Client: The target is a putative bacterial RNA 2'-phosphotransferase.

Target sequence: MKYAMVKSGRYMVHSVPKKLLKQPAIPPIALYHGTSPELARIILKDGLLPMRRQYVYLSIDIDTAIQVGRRKSNKPVLLQIETDGTMKNGTIFYRGNDIVWLANHISSEFIASHVQE

Starting minibinder sequence: GLKKVYEKLRRLAEKHLSKVPPKNAERIRRVLREMRRLLEEGKMNAEEFMRYFEEVLISGMTYEPLYQSFDEVDEMIEKEMEKEQ

The predicted pose of the binder on its target:
Amino acid sequence: MKYAMVKSGRYMVHSVPKKLLKQPAIPPIALYHGTSPELARIILKDGLLPMRRQYVYLSIDIDTAIQVGRRKSNKPVLLQIETDGTMKNGTIFYRGNDIVWLANHISSEFIASHVQE
Amino acid sequence: GLKKVYEKLRRLAEKHLSKVPPKNAERIRRVLREMRRLLEEGKMNAEEFMRYFEEVLISGMTYEPLYQSFDEVDEMIEKEMEKEQ
Repeated sequence: MKYAMVKSGRYMVHSVPKKLLKQPAIPPIALYHGTSPELARIILKDGLLPMRRQYVYLSIDIDTAIQVGRRKSNKPVLLQIETDGTMKNGTIFYRGNDIVWLANHISSEFIASHVQE
Repeated sequence: GLKKVYEKLRRLAEKHLSKVPPKNAERIRRVLREMRRLLEEGKMNAEEFMRYFEEVLISGMTYEPLYQSFDEVDEMIEKEMEKEQ
């Protein structure tokens, strides 16, 4: 509750407004992430990390994930996230909107290539 | 600066708002209004700008042309964050 105490002047920057705070939620058993083959290789090794943002973004369905992946490659790779294990490993999930879920990080051990035939 | 980035973001968002579901469009409008207020009051740095931008991005992800237009905004914010480091 005290984060608002830092709002004066030039250094109030570290507060997160209450209307941007998100509540944890229980995701579907599987979520998806579409990306380039090059990035997929990195993600499968190091995990899916938010980098300079607060969240990684996960799609509830394969079609949306493929669309996102096509931004990054004409031959996107679809990754599947096993959410039960990810939560047991300490990751918190949040609902972003009707088709997007958010997480702070996903360990590579819960990420697999989804075979799209 | 950030005011220039905000104007780019605002223009891109408004160009596509009619194609975004009404609930999402209203959230984008509210977030943009708050960002403008904070910028006018001198109360926003690049990291905070990124947090608000993420709300616009999340709300716009259901409409691909809007989502794709935000890549340039993303890059502009990164440059501002580097200046603050």

Consultant: All structures and binding outcomes discussed here are computational predictions, not measurements.

Client: What does p.Glu55Arg in the binder do?

Consultant: It is predicted to be damaging, so the starting design remains our baseline. Glu55, on binder helix 3, rests against target Leu20 and forms a salt bridge with target Lys22. With arginine, no reliable binding arrangement emerges, plausibly because that charge pairing is lost.

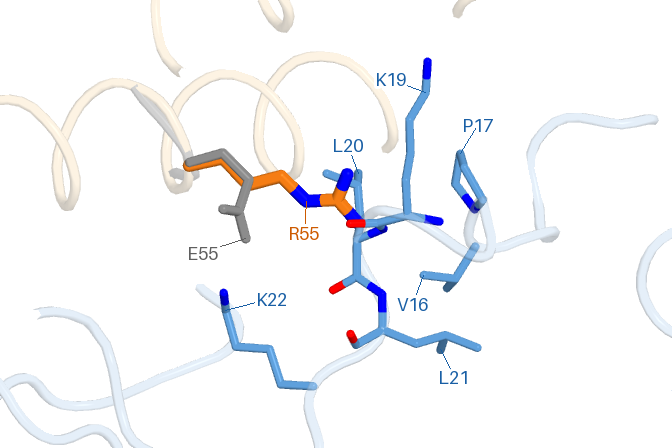
The p.Glu55Arg site, with the old side chain gray, the new one orange, and target residues including Leu20 and Lys22 blue. Throughout, dashed lines are the polar contacts of just the one model drawn; the text counts only contacts that most of the models share.

Client: And p.Arg51Glu, one helical turn away?

Consultant: This candidate is expected to be a weaker binder. Binder Arg51 hydrogen-bonds to the backbone of target Ser15 and lies against target Val16 and Gln54. Glutamate is shorter and oppositely charged, which may suit this patch poorly, but its placement is too uncertain to tell.

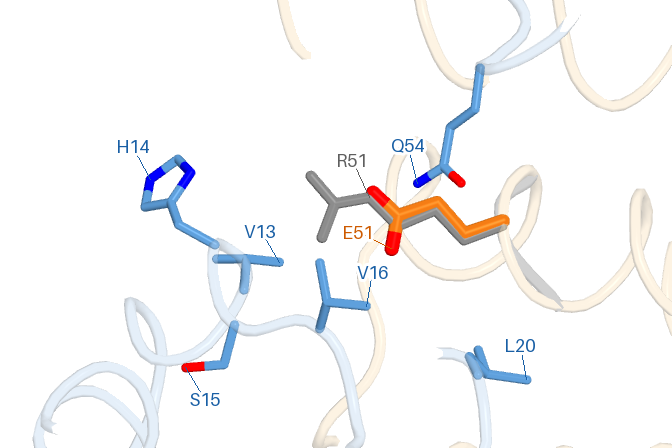
The p.Arg51Glu site with target Ser15, Val16 and Gln54.

Client: What about p.Ile58Ala together with p.Tyr67Gln?

Consultant: The pair is predicted to destabilize the complex severely. Binder Ile58 nestles among target Tyr57, Gly96 and Leu102, while Tyr67, on binder helix 4, leans on target Arg71. Both substitutions remove packing surface, and the binder no longer docks convincingly. Neither can be blamed individually.

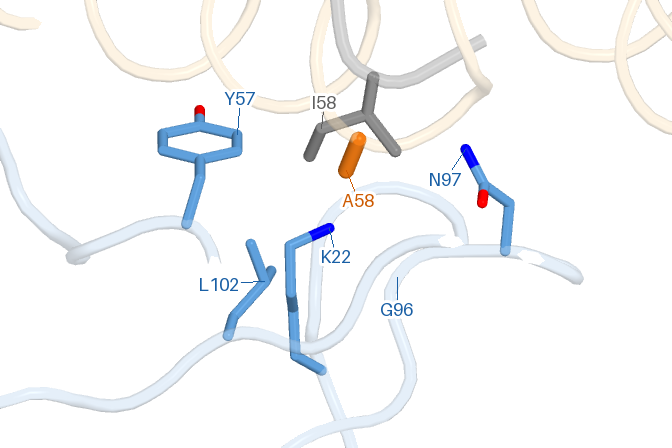
The p.Ile58Ala site with target Tyr57, Gly96 and Leu102.

Client: How does p.Glu54Phe fare?

Consultant: It is predicted to be highly damaging. Glu54, on binder helix 3, fits against target Arg53 and Gln54, hydrogen-bonding to the latter's backbone and to target Tyr57. The candidate has no dependable bound structure, but a bulky ring that cannot accept those bonds is a likely cause.

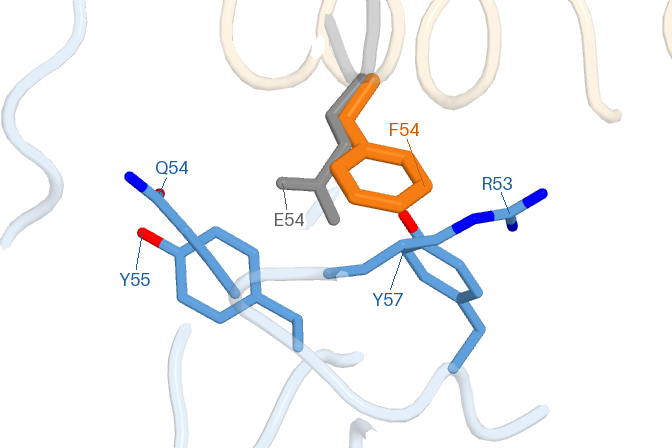
The p.Glu54Phe site with target Arg53, Gln54 and Tyr57.

Client: Suppose p.Arg51Val is combined with p.Phe53Arg?

Consultant: That is predicted to be tolerated, with no gain, so the baseline stays. Binder Val51 still touches target Val16 but loses the bond to target Ser15. Binder Phe53 only grazes target Arg53, and its replacement brings a like charge close to that residue. The binder shifts, adding packing between its Glu54 and target Tyr57, and between its Ile58 and target Tyr55, which may compensate. Arginine at 51 appears dispensable in this setting.

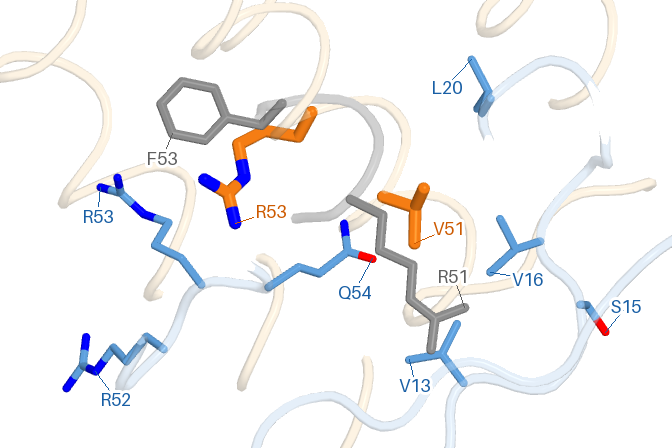
The p.Arg51Val and p.Phe53Arg sites with target Ser15, Val16 and Arg53.

Client: What happens with p.Ile58Val?

Consultant: Predicted binding is about the same, and the substitution is not kept. Valine preserves the packing against target Tyr57, Gly96 and Leu102 and the backbone hydrogen bond to target Asn97, although binder Leu57 loses touch with target Tyr57. A slightly smaller branched hydrophobe seems sufficient here.

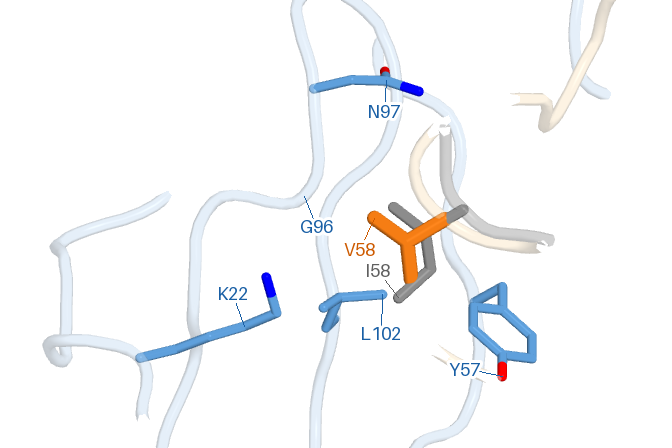
The p.Ile58Val site with target Tyr57, Gly96, Asn97 and Leu102.

Client: And p.Glu54Asp with p.Glu55Arg?

Consultant: A much weaker binder is expected, with no trustworthy docking. The acid that pairs with target Lys22 is gone, and the one reaching target Gln54 and Tyr57 is shortened. Since this fares worse than p.Glu55Arg alone, aspartate's reduced reach probably adds to the harm.

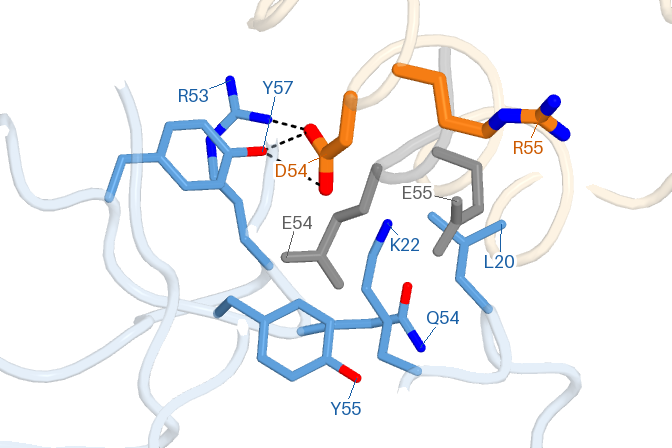
The p.Glu54Asp and p.Glu55Arg sites with target Lys22, Gln54 and Tyr57.

Client: What does p.Glu55Leu give?

Consultant: It is predicted to destabilize the complex, and the binder's position becomes uncertain. Leucine could in principle cover target Leu20, but it cannot form a salt bridge with target Lys22. This suggests that losing the acid is costly even without adding a positive charge.

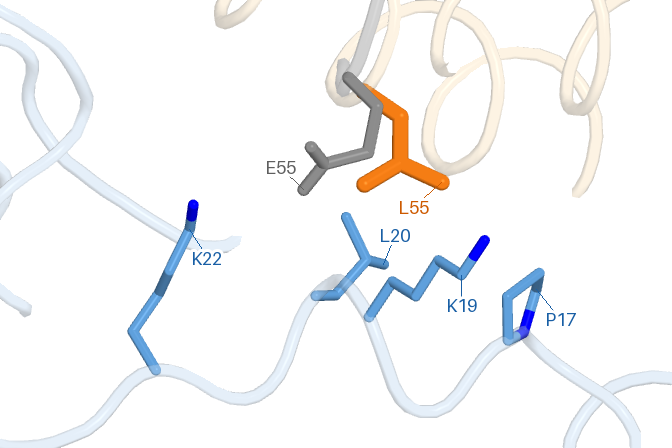
The p.Glu55Leu site with target Leu20 and Lys22.

Client: How about p.Glu54Lys?

Consultant: This is predicted to be severely damaging, leaving no credible bound arrangement. Lysine cannot accept hydrogen bonds from target Gln54 and Tyr57 as glutamate can, and it would put a positive charge beside target Arg53. Both effects may contribute.

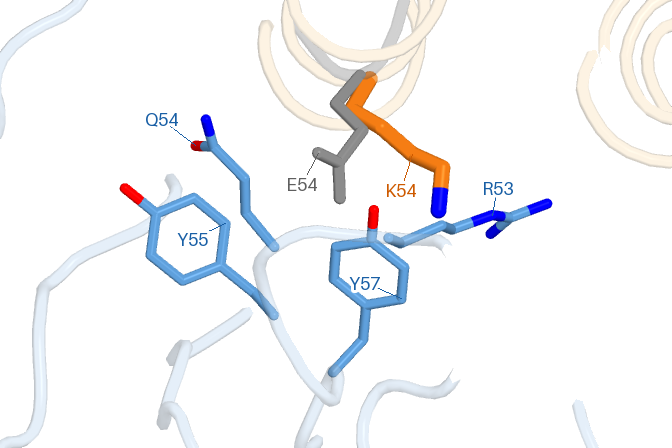
The p.Glu54Lys site with target Arg53, Gln54 and Tyr57.

Client: And p.Lys43Arg?

Consultant: It is predicted to be tolerated but brings no benefit, so the baseline is unchanged. Position 43 lies in a binder loop, where neither side chain makes lasting contact with the target, and the charge stays the same.

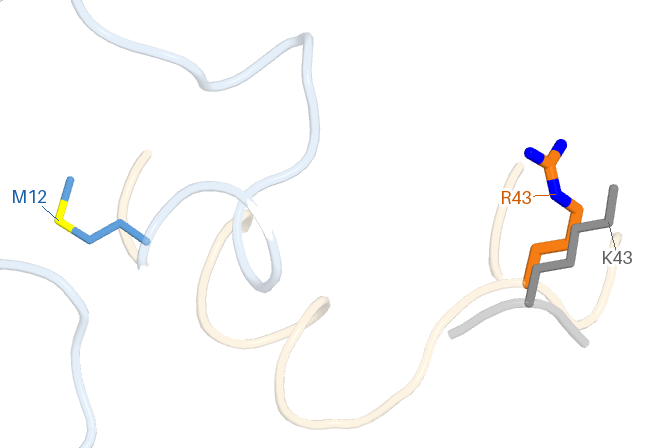
The p.Lys43Arg site with target Met12.

Client: What comes of p.Glu48Leu plus p.Phe70Leu?

Consultant: The pair is predicted to be advantageous, and both substitutions enter the baseline. On binder helix 3, Glu48 merely brushes target Ser15, whereas Leu48 settles against target Pro17. Position 70, on helix 4, has no consistent target contact before or after. Binder Thr62 moves from target Ile99 to Asn97, while binder Arg51 and Leu57 lose their packing on target Gln54 and Tyr57, respectively. Covering the nonpolar proline ring is a plausible source of the gain, but neither substitution is seen alone.

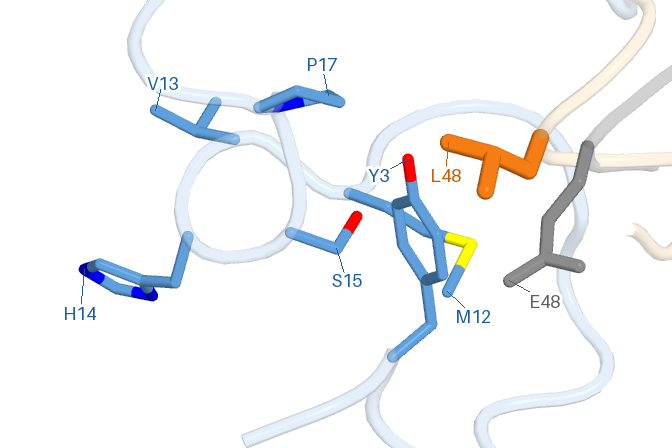
The p.Glu48Leu site with target Ser15 and Pro17.

Client: On that baseline, what does p.Ile58Tyr do?

Consultant: The candidate is expected to be a weaker binder. Binder Tyr58 keeps the contacts with target Gly96 and Asn97 and hydrogen-bonds to target Lys22, but gives up target Tyr57 and Leu102. The binder shifts, and its Glu54 loses hydrogen bonds to target Tyr57 and the Tyr55 backbone. New packing elsewhere, including against target Val68, does not make up for this. The ring seems too large for the space isoleucine fills.

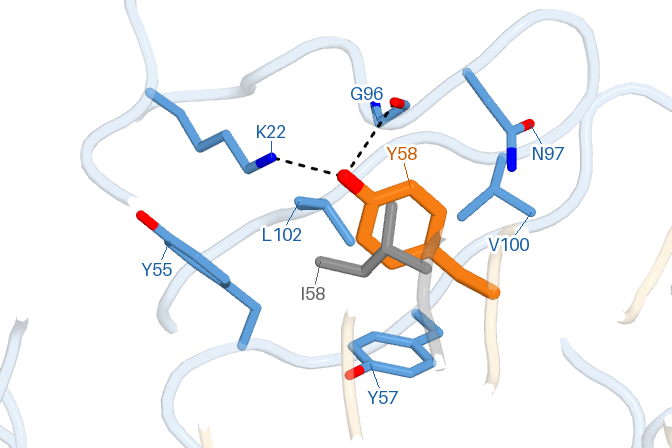
The p.Ile58Tyr site with target Lys22, Tyr57, Gly96 and Leu102.

Client: And p.Glu54Gln alongside p.Tyr67Phe?

Consultant: Together they are predicted to destabilize the complex. Binder Phe67 still lies against target Arg71, but the new glutamine only skims target Arg53, Gln54, Tyr55 and Tyr57, where glutamate packs and hydrogen-bonds. The binder moves: its Glu47 and Arg51 gain hydrogen bonds to target Ser8 and Gln54, while its Leu48 leaves target Pro17. The contacts point toward the missing carboxylate, though the substitutions cannot be separated.

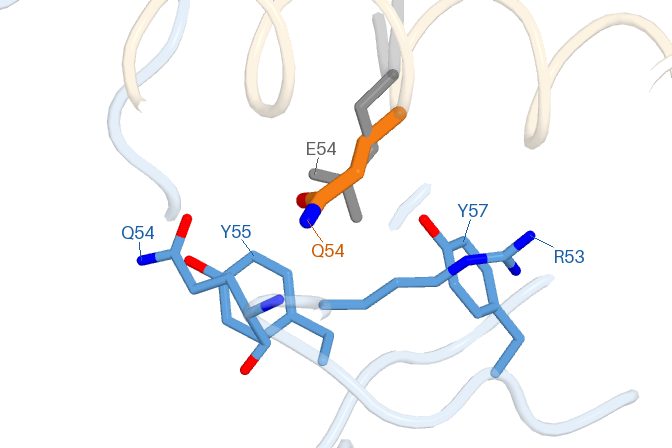
The p.Glu54Gln site with target Arg53, Gln54, Tyr55 and Tyr57.

Client: What is the outlook for p.Asp74Asn?

Consultant: It is predicted to be tolerated, without displacing the baseline. On binder helix 4, the salt bridge from Asp74 to target Arg53 becomes a hydrogen bond. Binder Leu57 regains target Tyr57, while binder Glu78 loses its salt bridge to target Arg52 and binder Glu34 its packing on target Lys19. A neutral polar partner apparently suffices at 74.

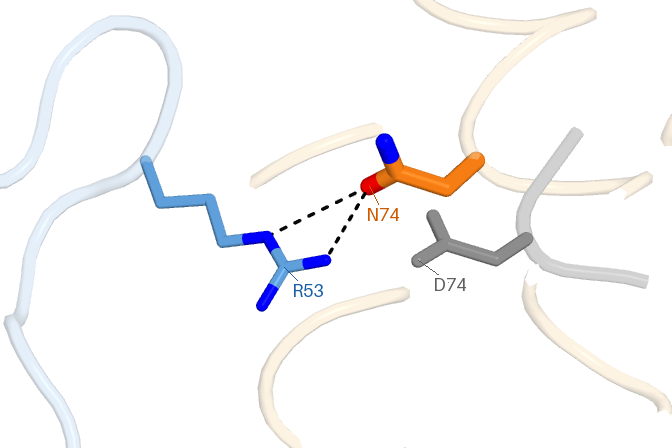
The p.Asp74Asn site with target Arg53.

Client: How does p.Glu55Lys compare?

Consultant: A far weaker binder is expected, and no bound geometry can be trusted. Lysine would replace the salt bridge to target Lys22 with repulsion. As with arginine and leucine, the simplest reading is that this position needs its negative charge.

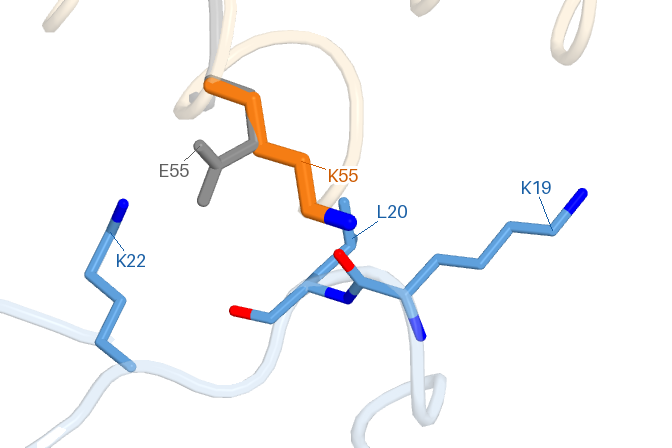
The p.Glu55Lys site with target Lys19, Leu20 and Lys22.

Client: What about p.Glu64Pro?

Consultant: It is predicted to stabilize the complex greatly, and it joins the baseline. Binder Glu64 hardly reaches target Gln67 and Arg71, whereas Pro64 sits against Gln67. The binder repositions so that its Leu57, Ile58 and Met61 gain packing on target Tyr57, Val100 and Val68, respectively, while packing on target Lys19 and Asn97 is lost. Position 64 is at the start of helix 4, where proline's rigid backbone often fits well, so it may help seat the neighbouring hydrophobic residues.

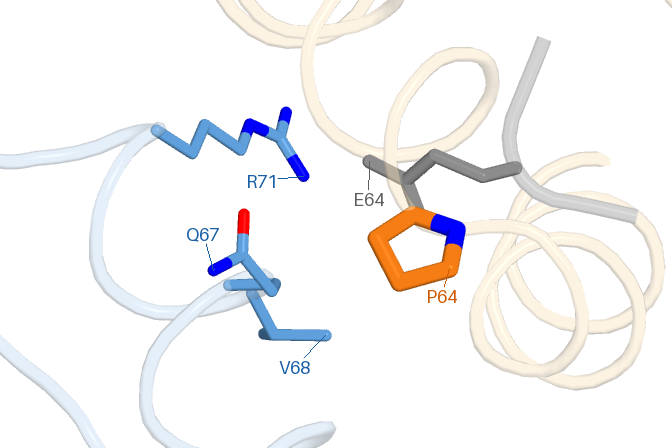
The p.Glu64Pro site with target Gln67, Val68 and Arg71.

Client: And p.Leu57Glu?

Consultant: This candidate is expected to be a stronger binder and becomes the baseline. Leu57, on binder helix 3, simply rests on target Tyr57. Glutamate keeps that packing, hydrogen-bonds to the tyrosine and forms salt bridges with target Arg53 and Arg71. Binder Glu54 gives up its bonds to target Tyr57 and the Tyr55 backbone, and binder Gln68 leaves target Arg71. Placing an acid between the arginines probably outweighs those losses.

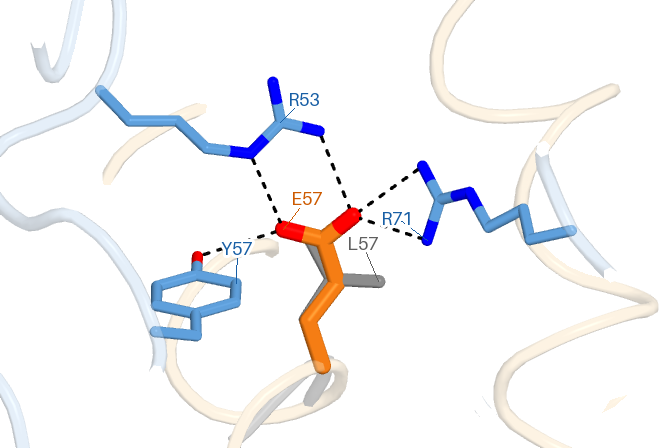
The p.Leu57Glu site with target Arg53, Tyr57 and Arg71.

Client: Which design is best overall?

Consultant: The one carrying p.Glu48Leu, p.Leu57Glu, p.Glu64Pro and p.Phe70Leu. It is expected to be a much stronger binder than the start, and its interface is predicted with confidence.

Final sequence: GLKKVYEKLRRLAEKHLSKVPPKNAERIRRVLREMRRLLEEGKMNAELFMRYFEEVEISGMTYPPLYQSLDEVDEMIEKEMEKEQ

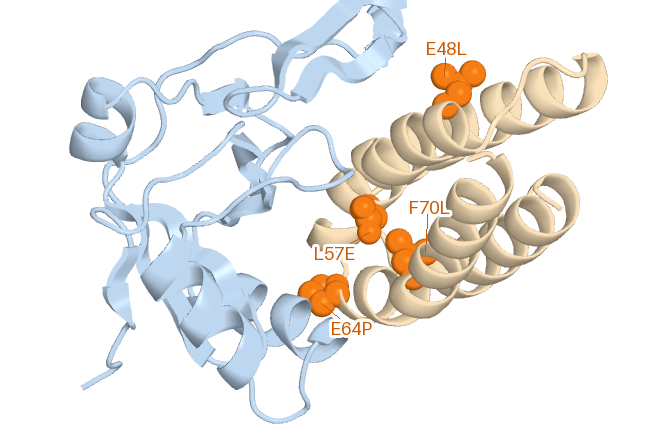
The whole final complex, with the target pale blue, the binder pale orange and side chains that differ from the start as orange spheres.

Client: So what does this target want from a binder?

Consultant: The predictions favor acidic side chains around a compact hydrophobic patch, presented by binder helices 3 and 4. Glutamate suits position 54, against target Arg53 and Gln54; position 55, opposite target Lys22; and position 57, between target Arg53 and Arg71. Binder Asp71, Asp74 and Glu78 extend the charge pairing, though asparagine also serves at 74.

For packing, the predictions favor isoleucine or valine at 58, against target Tyr57 and Leu102, with binder Met61 covering target Val68 and Val100. Proline at 64 gives the largest predicted gain. Leucine at 48, over target Pro17, looks useful, although its effect cannot be separated from that of leucine at 70.

They disfavor basic residues or leucine at 55, lysine or phenylalanine at 54, glutamate at 51 and tyrosine at 58. Aspartate or glutamine at 54 and alanine at 58 also look risky, but that evidence comes only from paired substitutions.